# Designing a minibinder for S-adenosylmethionine decarboxylase

The target is S-adenosylmethionine decarboxylase from Micromonosporaceae.

Target sequence: MTTTTQHPGPGAEPDGRGVDGFGMELLLDLSGCNPDVITSAALLKAWTVTLADAIGMTRWGEPTIAHFGEGDLYGWTVIQLITTSNINVHAVEATGDAYINVFSCRGFDPDAATALSVEFFGATAHHARVIQRRSPGKES

Starting binder sequence: MELLELFDGRYTLRRRESPSENFVVYEFEDPETGKKVRVLGVRLPDEDDLAVIFDKGRFIRDPKTAAALARRLERALNR

Here is the predicted structure of the unmutated complex.
């Protein structure tokens, strides 16, 4: 593995996205996803590996992968730890939606993460939000 | 280009992007109609092959055909 130690905090990320506060989180909601992707634990795991590599993050161990939910909630959840926090998805098989979050105390390119995920899932629409995370009372 | 034979020689490869070593996107175009087809190659973490996914729900569900296409795409990736 050629992965290096994680970069320092705000202002150090080479892709131009800094962290304001403790960390940044991408909340990415996808619709119209390819059913072959969202029903496959192997492809969802491959997505976490692929995304981590593309945004310069190092996975910490193997992901937790579970297939659960009743009725319209049924689908796979994959939780992949990274050395700077986590990459997660819950896919909803009944509707073809996927709910993704990427949380990291190191900066990453949220537009690159969004574009890769939209393409991987074959989503026909998406909504992306980027949130800076800070505990109360910690002004930057 | 070997991938032209997979589409009976109709489609021309217009773009290849590889956001990581585990993921490649091919975009093919039919020069007569302008129709575009995306083909995704994905390396499965526990296997030595690529999975192949056609963009927007067009996919190969037959495991033998999918495996054969994945091997052709993998060889193209290593060029």
């Amino acid at each position: 593995m050629t992965t290096t130690t994680q970069h320092p905090g705000p202002g150090a990320e080479p892709d131009g996205r800094g962290v304001d506060g403790f960390g940044m989180e991408l909340l990415l909601d996808l619709s119209g996803c390819n059913p072959d992707v969202i029903t496959s634990a192997a492809l969802l795991k491959a997505w976490t590996v692929t995304l981590a590599d593309a945004i310069g993050m190092t996975r910490w161990g193997e992901p937790t992968i579970a297939h659960f939910g009743e009725g319209d909630l049924y689908g796979w959840t994959v939780i992949q730890l990274i050395t700077t926090s986590n990459i997660n998805v819950h896919a909803v098989e009944a509707t073809g939606d996927a709910y993704i979050n990427v949380f990291s105390c190191r900066g990453f390119d949220p537009d690159a993460a969004t574009a890769l995920s939209v393409e991987f899932f074959g989503a026909t629409a998406h909504h992306a939000r980027v949130i800076q995370r800070r505990s109360p009372g910690k002004e930057s | 280009m070997e991938l032209l034979e997979l589409f009976d020689g109709r489609y021309t490869l217009r773009r290849r992007e590889s956001p990581s070593e585990n993921f490649v996107v091919y975009e093919f175009e039919d020069p007569e109609t302008g129709k575009k087809v995306r083909v995704l190659g994905v390396r499965l973490p526990d296997e030595d092959d690529l999975a192949v996914i056609f963009d927007k729900g067009r996919f190969i569900r037959d495991p033998k055909t999918a495996a054969a296409l994945a091997r052709r795409l993998e060889r193209a990736l290593n060029r």

All structures and binding effects here, however plausible, are computed rather than measured.

1. What does R43V/R61H do to the starting binder? Predicted affinity decreases sharply. Binder Arg43, on strand 3, only grazes target Ala46, and binder Arg61, in a loop, just reaches target Asp36. The variant cannot be placed reliably on the target. Losing positive charge near an aspartate may matter, but such light contacts hardly explain so large a drop, and neither mutation is kept.

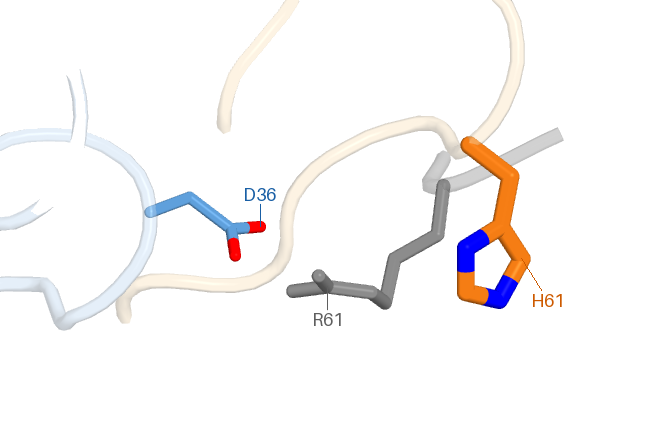
R61H near target Asp36, with the variant overlaid on the earlier pose; close-ups show the old side chain in gray, the new one in orange and target residues in blue. The close-ups each come from a single predicted structure, whose polar contacts are dashed; the text counts only contacts that most of the models share.

2. How does P19W/V42F compare with the starting binder? It is less likely to bind, by the model, and is set aside. Binder Pro19 lies in a loop at the fringe of target Ala54 and Leu116, while binder Val42, on strand 3, rests against target Leu43 and Phe120. No dependable bound structure emerges for the variant. A phenylalanine may overfill the space that valine occupies, though the bulky tryptophan could also be responsible.

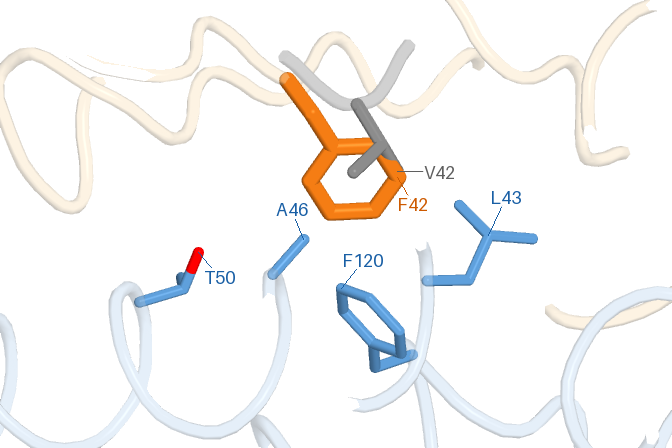
V42F among target Leu43, Ala46, Thr50 and Phe120.

3. What follows from E21L/G41A? Predicted affinity increases, and this variant becomes the parent sequence. Binder loop residue 21 brushes target Asp53 as either glutamate or leucine, and residue 41, on strand 3, has no lasting target contact in either form. Removing a negative charge near Asp53 may ease repulsion, and alanine may steady the strand more than flexible glycine does. The two effects cannot be separated.

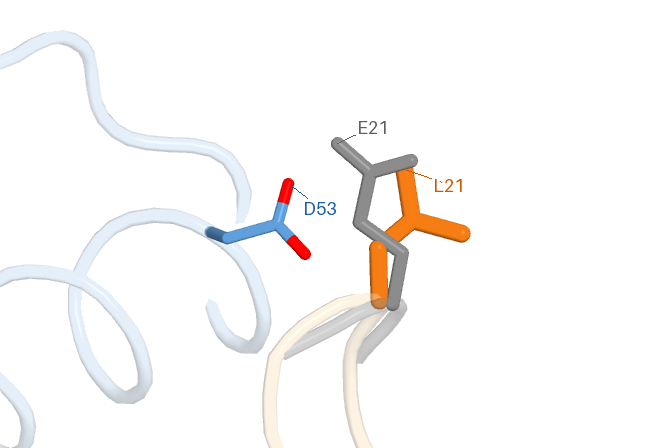
E21L beside target Asp53.

4. What happens with two tyrosines, L40Y/F54Y? The pair is predicted to be harmless but brings no gain, so the parent sequence stays. On strand 3, binder Tyr40 lies against target Glu119 as leucine did and adds a hydrogen bond to it. However, binder Val25 loses its packing with Glu119, and residue 54, on strand 4, loses a faint contact with target Asn34. These changes may cancel out.

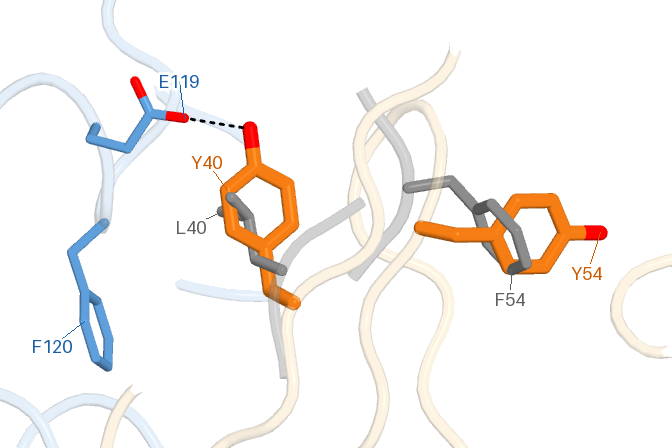
L40Y/F54Y with target Glu119 and Phe120.

5. How does the single mutation N22D fare? It is computed to be strongly unfavorable and is dropped. Binder Asn22 sits in a loop that skims target Val49 and Thr50, and with aspartate there the model finds no convincing pose. The two side chains are nearly the same size, so the likely cause is the new charge beside uncharged residues, or the loss of the amide as a hydrogen bond donor.

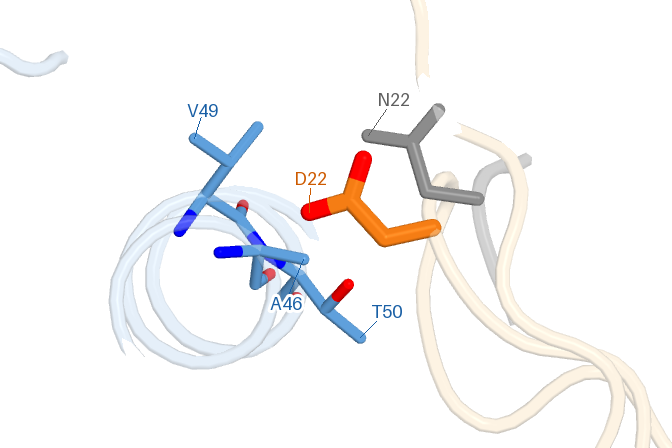
N22D near target Ala46, Val49 and Thr50, with the variant overlaid on the earlier pose.

6. What is the effect of L44Q? Predicted affinity is much lower, so leucine stays. Binder Leu44, on strand 3, sits against Ala42 in a target helix, whereas the glutamine variant has no well-defined placement. An alanine methyl group suits a hydrophobic partner and offers an amide no hydrogen bond, which suggests that this spot needs a nonpolar side chain.

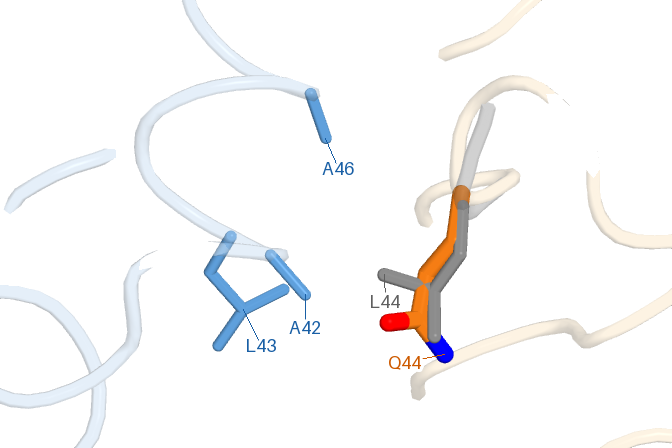
L44Q facing target Ala42, Leu43 and Ala46.

7. What does F59V do on strand 5? It is predicted to be helpful and joins the parent sequence. Binder Val59 meets target Asp36 and Leu43, just as phenylalanine did. Nearby, binder Lys56 now lies against target Gly122, the Gly57 backbone hydrogen-bonds to target Asn34, and Arg61 trades a salt bridge with target Asp36 for a hydrogen bond to target Ser40. Binder Phe23 loses its packing with target Glu119. The smaller, strand-favoring valine may let this edge of the sheet settle more closely.

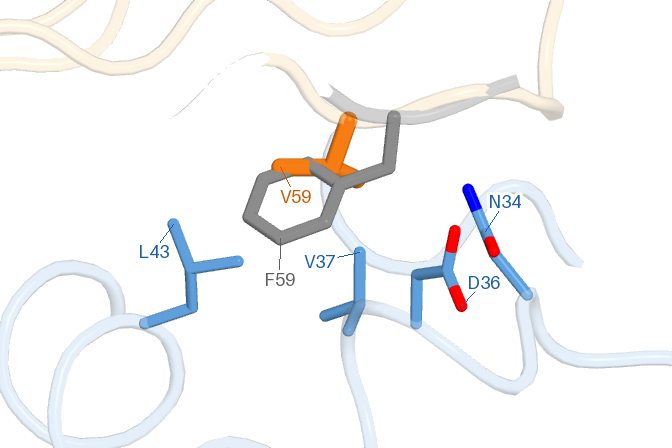
F59V with target Asn34, Asp36, Val37 and Leu43.

8. What if two phenylalanines become leucines, in F23L/F54L? Predicted affinity is higher, and both mutations carry forward. On strand 2, binder residue 23 keeps its contact with target Thr50 but gives up Leu116 and Phe120. Binder residue 54 has no steady contact before or after. Binder Ser20 gains a hydrogen bond to the target Thr50 backbone and Leu21 settles against target Asp53, while Val25 loosens from target Glu119. A better-seated loop could explain the gain, though neither mutation can be credited alone.

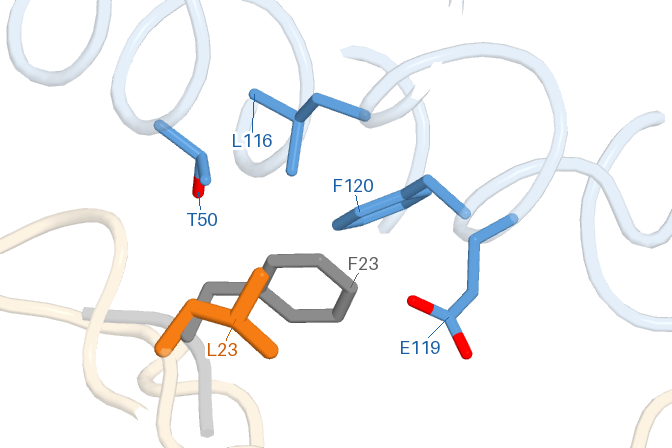
F23L with target Thr50, Leu116, Glu119 and Phe120.

9. How does the binder respond to P45W/R58D? It becomes far less likely to bind, by the model, and the pair is discarded. Binder Pro45 nestles from its loop against target Lys45, Ala46 and Val49, and binder Arg58, on strand 5, grazes target Asp36. Neither replacement holds a target contact. The binder shifts, bringing its Ile53 onto target Leu43 and costing its Ser20 the hydrogen bonds to target Thr50 and Asp53. Tryptophan may be too large for the proline's site, and the new aspartate may also repel Asp36.

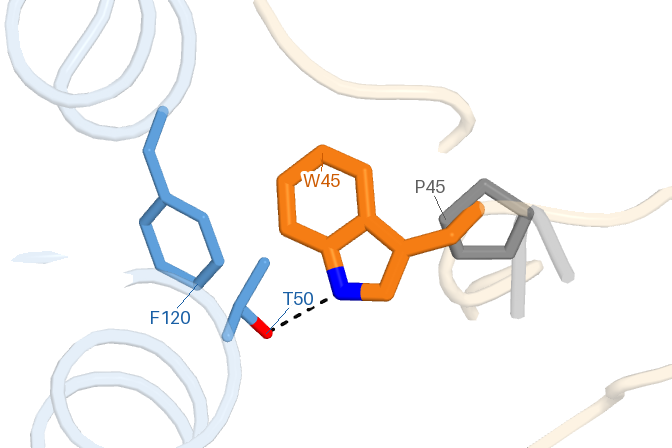
P45W with target Thr50 and Phe120, the earlier binder overlaid on the variant's pose.

10. What does T65E change? Predicted affinity is about the same, and the mutation is not adopted. Binder residue 65 belongs to helix 2 and makes no persistent contact with the target as either threonine or glutamate. The added charge presumably lies too far from the interface to matter.

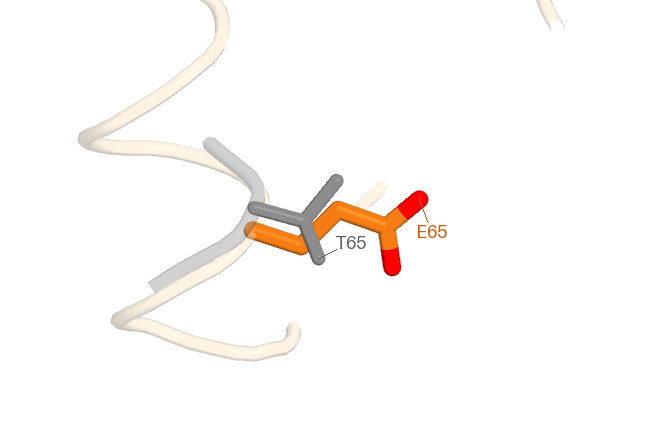
T65E, with no target residue close enough to be drawn.

11. What comes of S20K/R61L? The pair is predicted to be very harmful and is rejected. In the parent sequence, binder Ser20 fits against target Thr50 and Asp53, hydrogen-bonding to Asp53 and to the Thr50 backbone, while binder Arg61 hydrogen-bonds to target Ser40. The variant yields no trustworthy complex. Lysine might seem a good match for Asp53, but it probably cannot reproduce serine's short-range bonds. A contribution from R61L cannot be excluded.

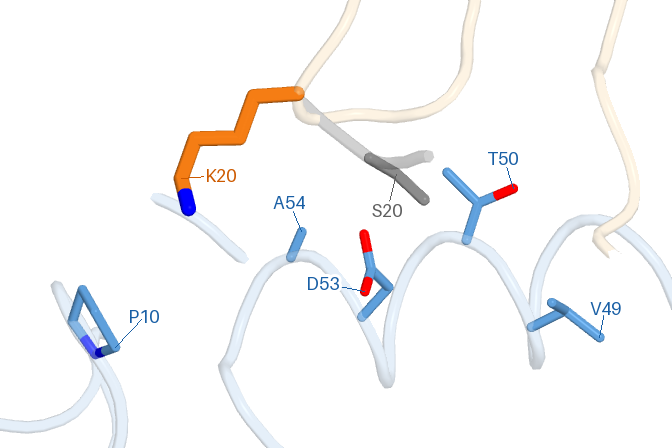
S20K with target Pro10, Val49, Thr50, Asp53 and Ala54.

12. Where does R43N/D46M leave the design? Predicted affinity is essentially unchanged, and the parent sequence stands. Binder residue 43 still only brushes target Ala46. Binder Asp46, in a loop, forms a salt bridge with target Lys45 but lies near the like charge of target Glu62; methionine instead leans on target Val49 and Pro63. Binder Glu47 takes over the salt bridge and meets target Ala42, while binder Pro45 loses its packing with Lys45. One set of contacts seems to substitute for the other.

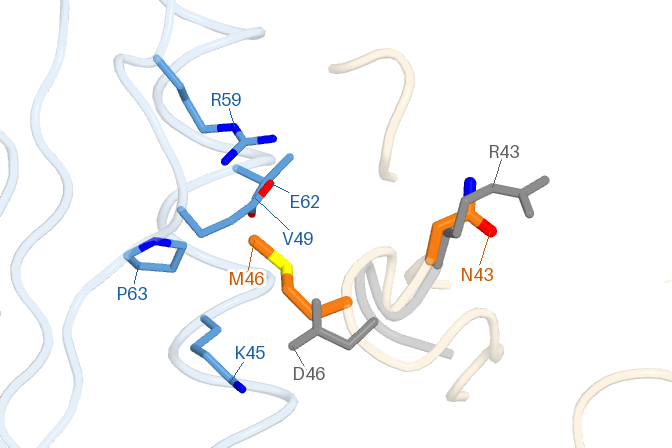
R43N/D46M with target Lys45, Val49, Arg59, Glu62 and Pro63.

13. How does strand 5 take G57N/V59I? Predicted affinity decreases, so Gly57 and Val59 remain in the binder. The glycine's backbone hydrogen bond to target Asn34 gives way to glancing contacts between asparagine and target Asn34 and Asp36. Isoleucine keeps the packing with target Asp36 and Leu43 and adds Val37, but lacks valine's backbone hydrogen bond to Asp36. The extra side-chain contact apparently does not repay the lost backbone bonds.

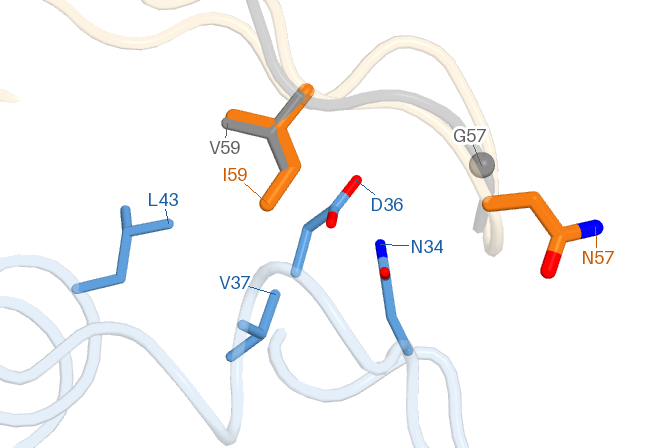
G57N/V59I beside target Asn34, Asp36, Val37 and Leu43.

14. What about two methionines, V25M/R43M? They are computed to be highly unfavorable and are not kept. Binder Val25, on strand 2, lightly touches target Glu119, as binder Arg43 does target Ala46. The variant sits differently, with Met25 against target Asp53 and Met43 making no steady contact. Since asparagine at 43 is tolerated in variant 12, the longer side chain at 25 is a reasonable suspect, but it is not tested alone.

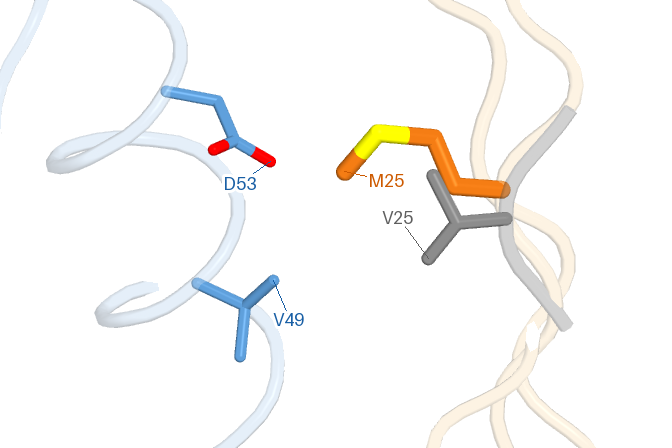
V25M near target Val49 and Asp53, the earlier binder overlaid on the variant's pose.

15. What does N22D do in the current parent sequence? Predicted affinity is lower, though by less than in variant 5, and asparagine stays. Binder Asn22 now rests on target Thr50 and hydrogen-bonds to it, whereas aspartate only skims target Val49 and Thr50. Binder Ser20 loses its bond to the Thr50 backbone, and binder Leu21 its packing with target Asp53. Binder Pro19 and Leu23 gain target Leu116, and binder Leu40 moves from target Glu119 to Phe120. Both tests suggest that this loop prefers the neutral amide.

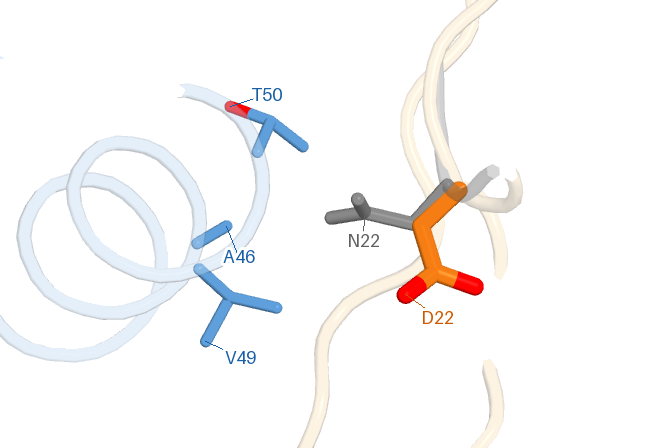
N22D with target Ala46, Val49 and Thr50.

16. How does R38L/R58Q turn out? The model rates this variant less likely to bind, and it is left behind. On strand 3, binder Leu38 still touches target Glu119 but cannot form arginine's salt bridge, which binder Arg15 picks up. Binder residue 58 grazes target Asp36 either way. As in variant 15, binder Ser20 and Leu21 lose contacts, Pro19 gains target Leu116, and Leu40 moves to target Phe120. Arg38 may help hold the binder in position, although R58Q could share the blame.

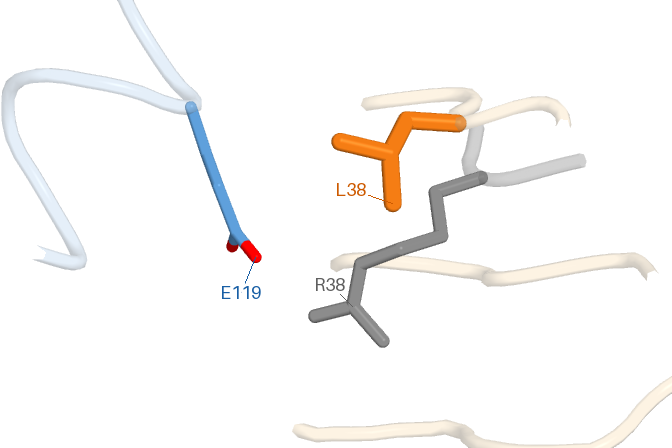
R38L beside target Glu119.

17. What results from two loop mutations, D55P/R61T? Predicted affinity increases, and both enter the parent sequence. Binder residue 55 has no stable target contact in either form, and Thr61 gives up arginine's hydrogen bond to target Ser40. Binder Lys56 also leaves target Gly122, and binder Val59 loses its backbone hydrogen bond to target Asp36. The contacts do not explain the gain; proline may stiffen the loop, but that is conjecture.

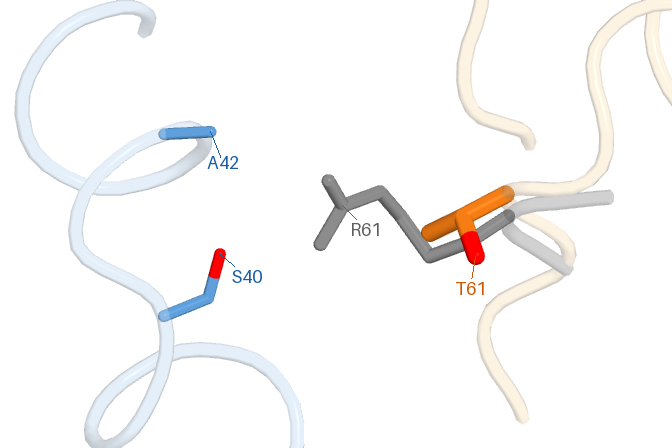
R61T near target Ser40 and Ala42.

18. What does L40D do on strand 3? It is predicted to be harmful, and leucine is retained. Binder Leu40 lies against target Glu119, but with aspartate the binder adopts another pose, in which residue 40 only just reaches target Thr50. Since uncharged tyrosine is tolerated here in variant 4, repulsion from Glu119 and lost packing surface are plausible causes.

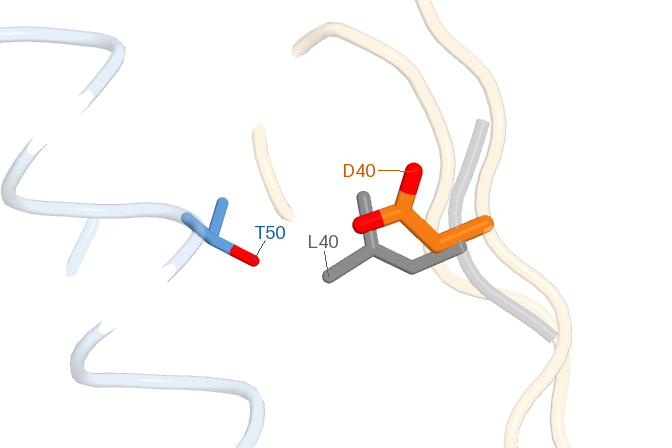
L40D near target Thr50, the earlier binder overlaid on the variant's pose.

The best design is variant 17, which carries E21L/F23L/G41A/F54L/D55P/F59V/R61T. Its predicted affinity is far higher than that of the starting binder, and its interface is modelled with confidence.

Final binder sequence: MELLELFDGRYTLRRRESPSLNLVVYEFEDPETGKKVRVLAVRLPDEDDLAVILPKGRVITDPKTAAALARRLERALNR

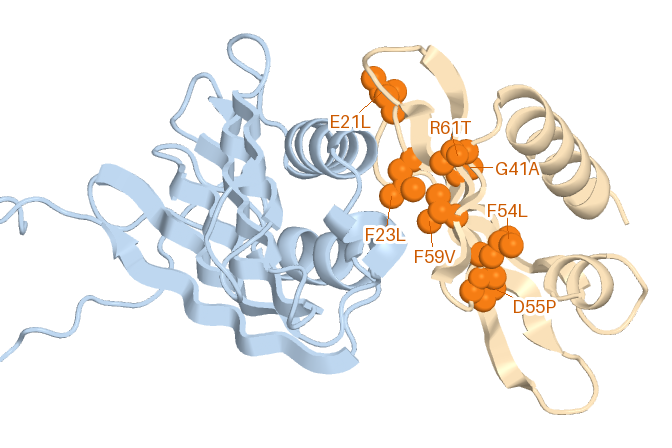
The final complex, with the target in pale blue, the binder in pale orange and side chains that differ from the start as orange spheres.

What does this target want from a binder? The predictions favor modestly sized nonpolar side chains against its helices: binder Val42 on target Phe120, Leu44 on target Ala42 and Leu43, and Pro45 on target Lys45, Ala46 and Val49. Around target Thr50 and Asp53, they favor a small polar Ser20 and a neutral Asn22 in the binder, accompanied by leucines at 21 and 23. Target Glu119 is well served by a positive Arg38 and an uncharged residue at binder position 40. On strand 5, the predictions favor Gly57, whose backbone bonds to target Asn34, and a compact Val59 against target Asp36 and Leu43. Binder Asp46 pairs with target Lys45 but appears replaceable.

The predictions argue against aspartate at binder positions 22 and 40 and polar glutamine at 44. Larger side chains at 20, 25, 42, 45 and 57 also look risky, though each is seen only alongside a second mutation.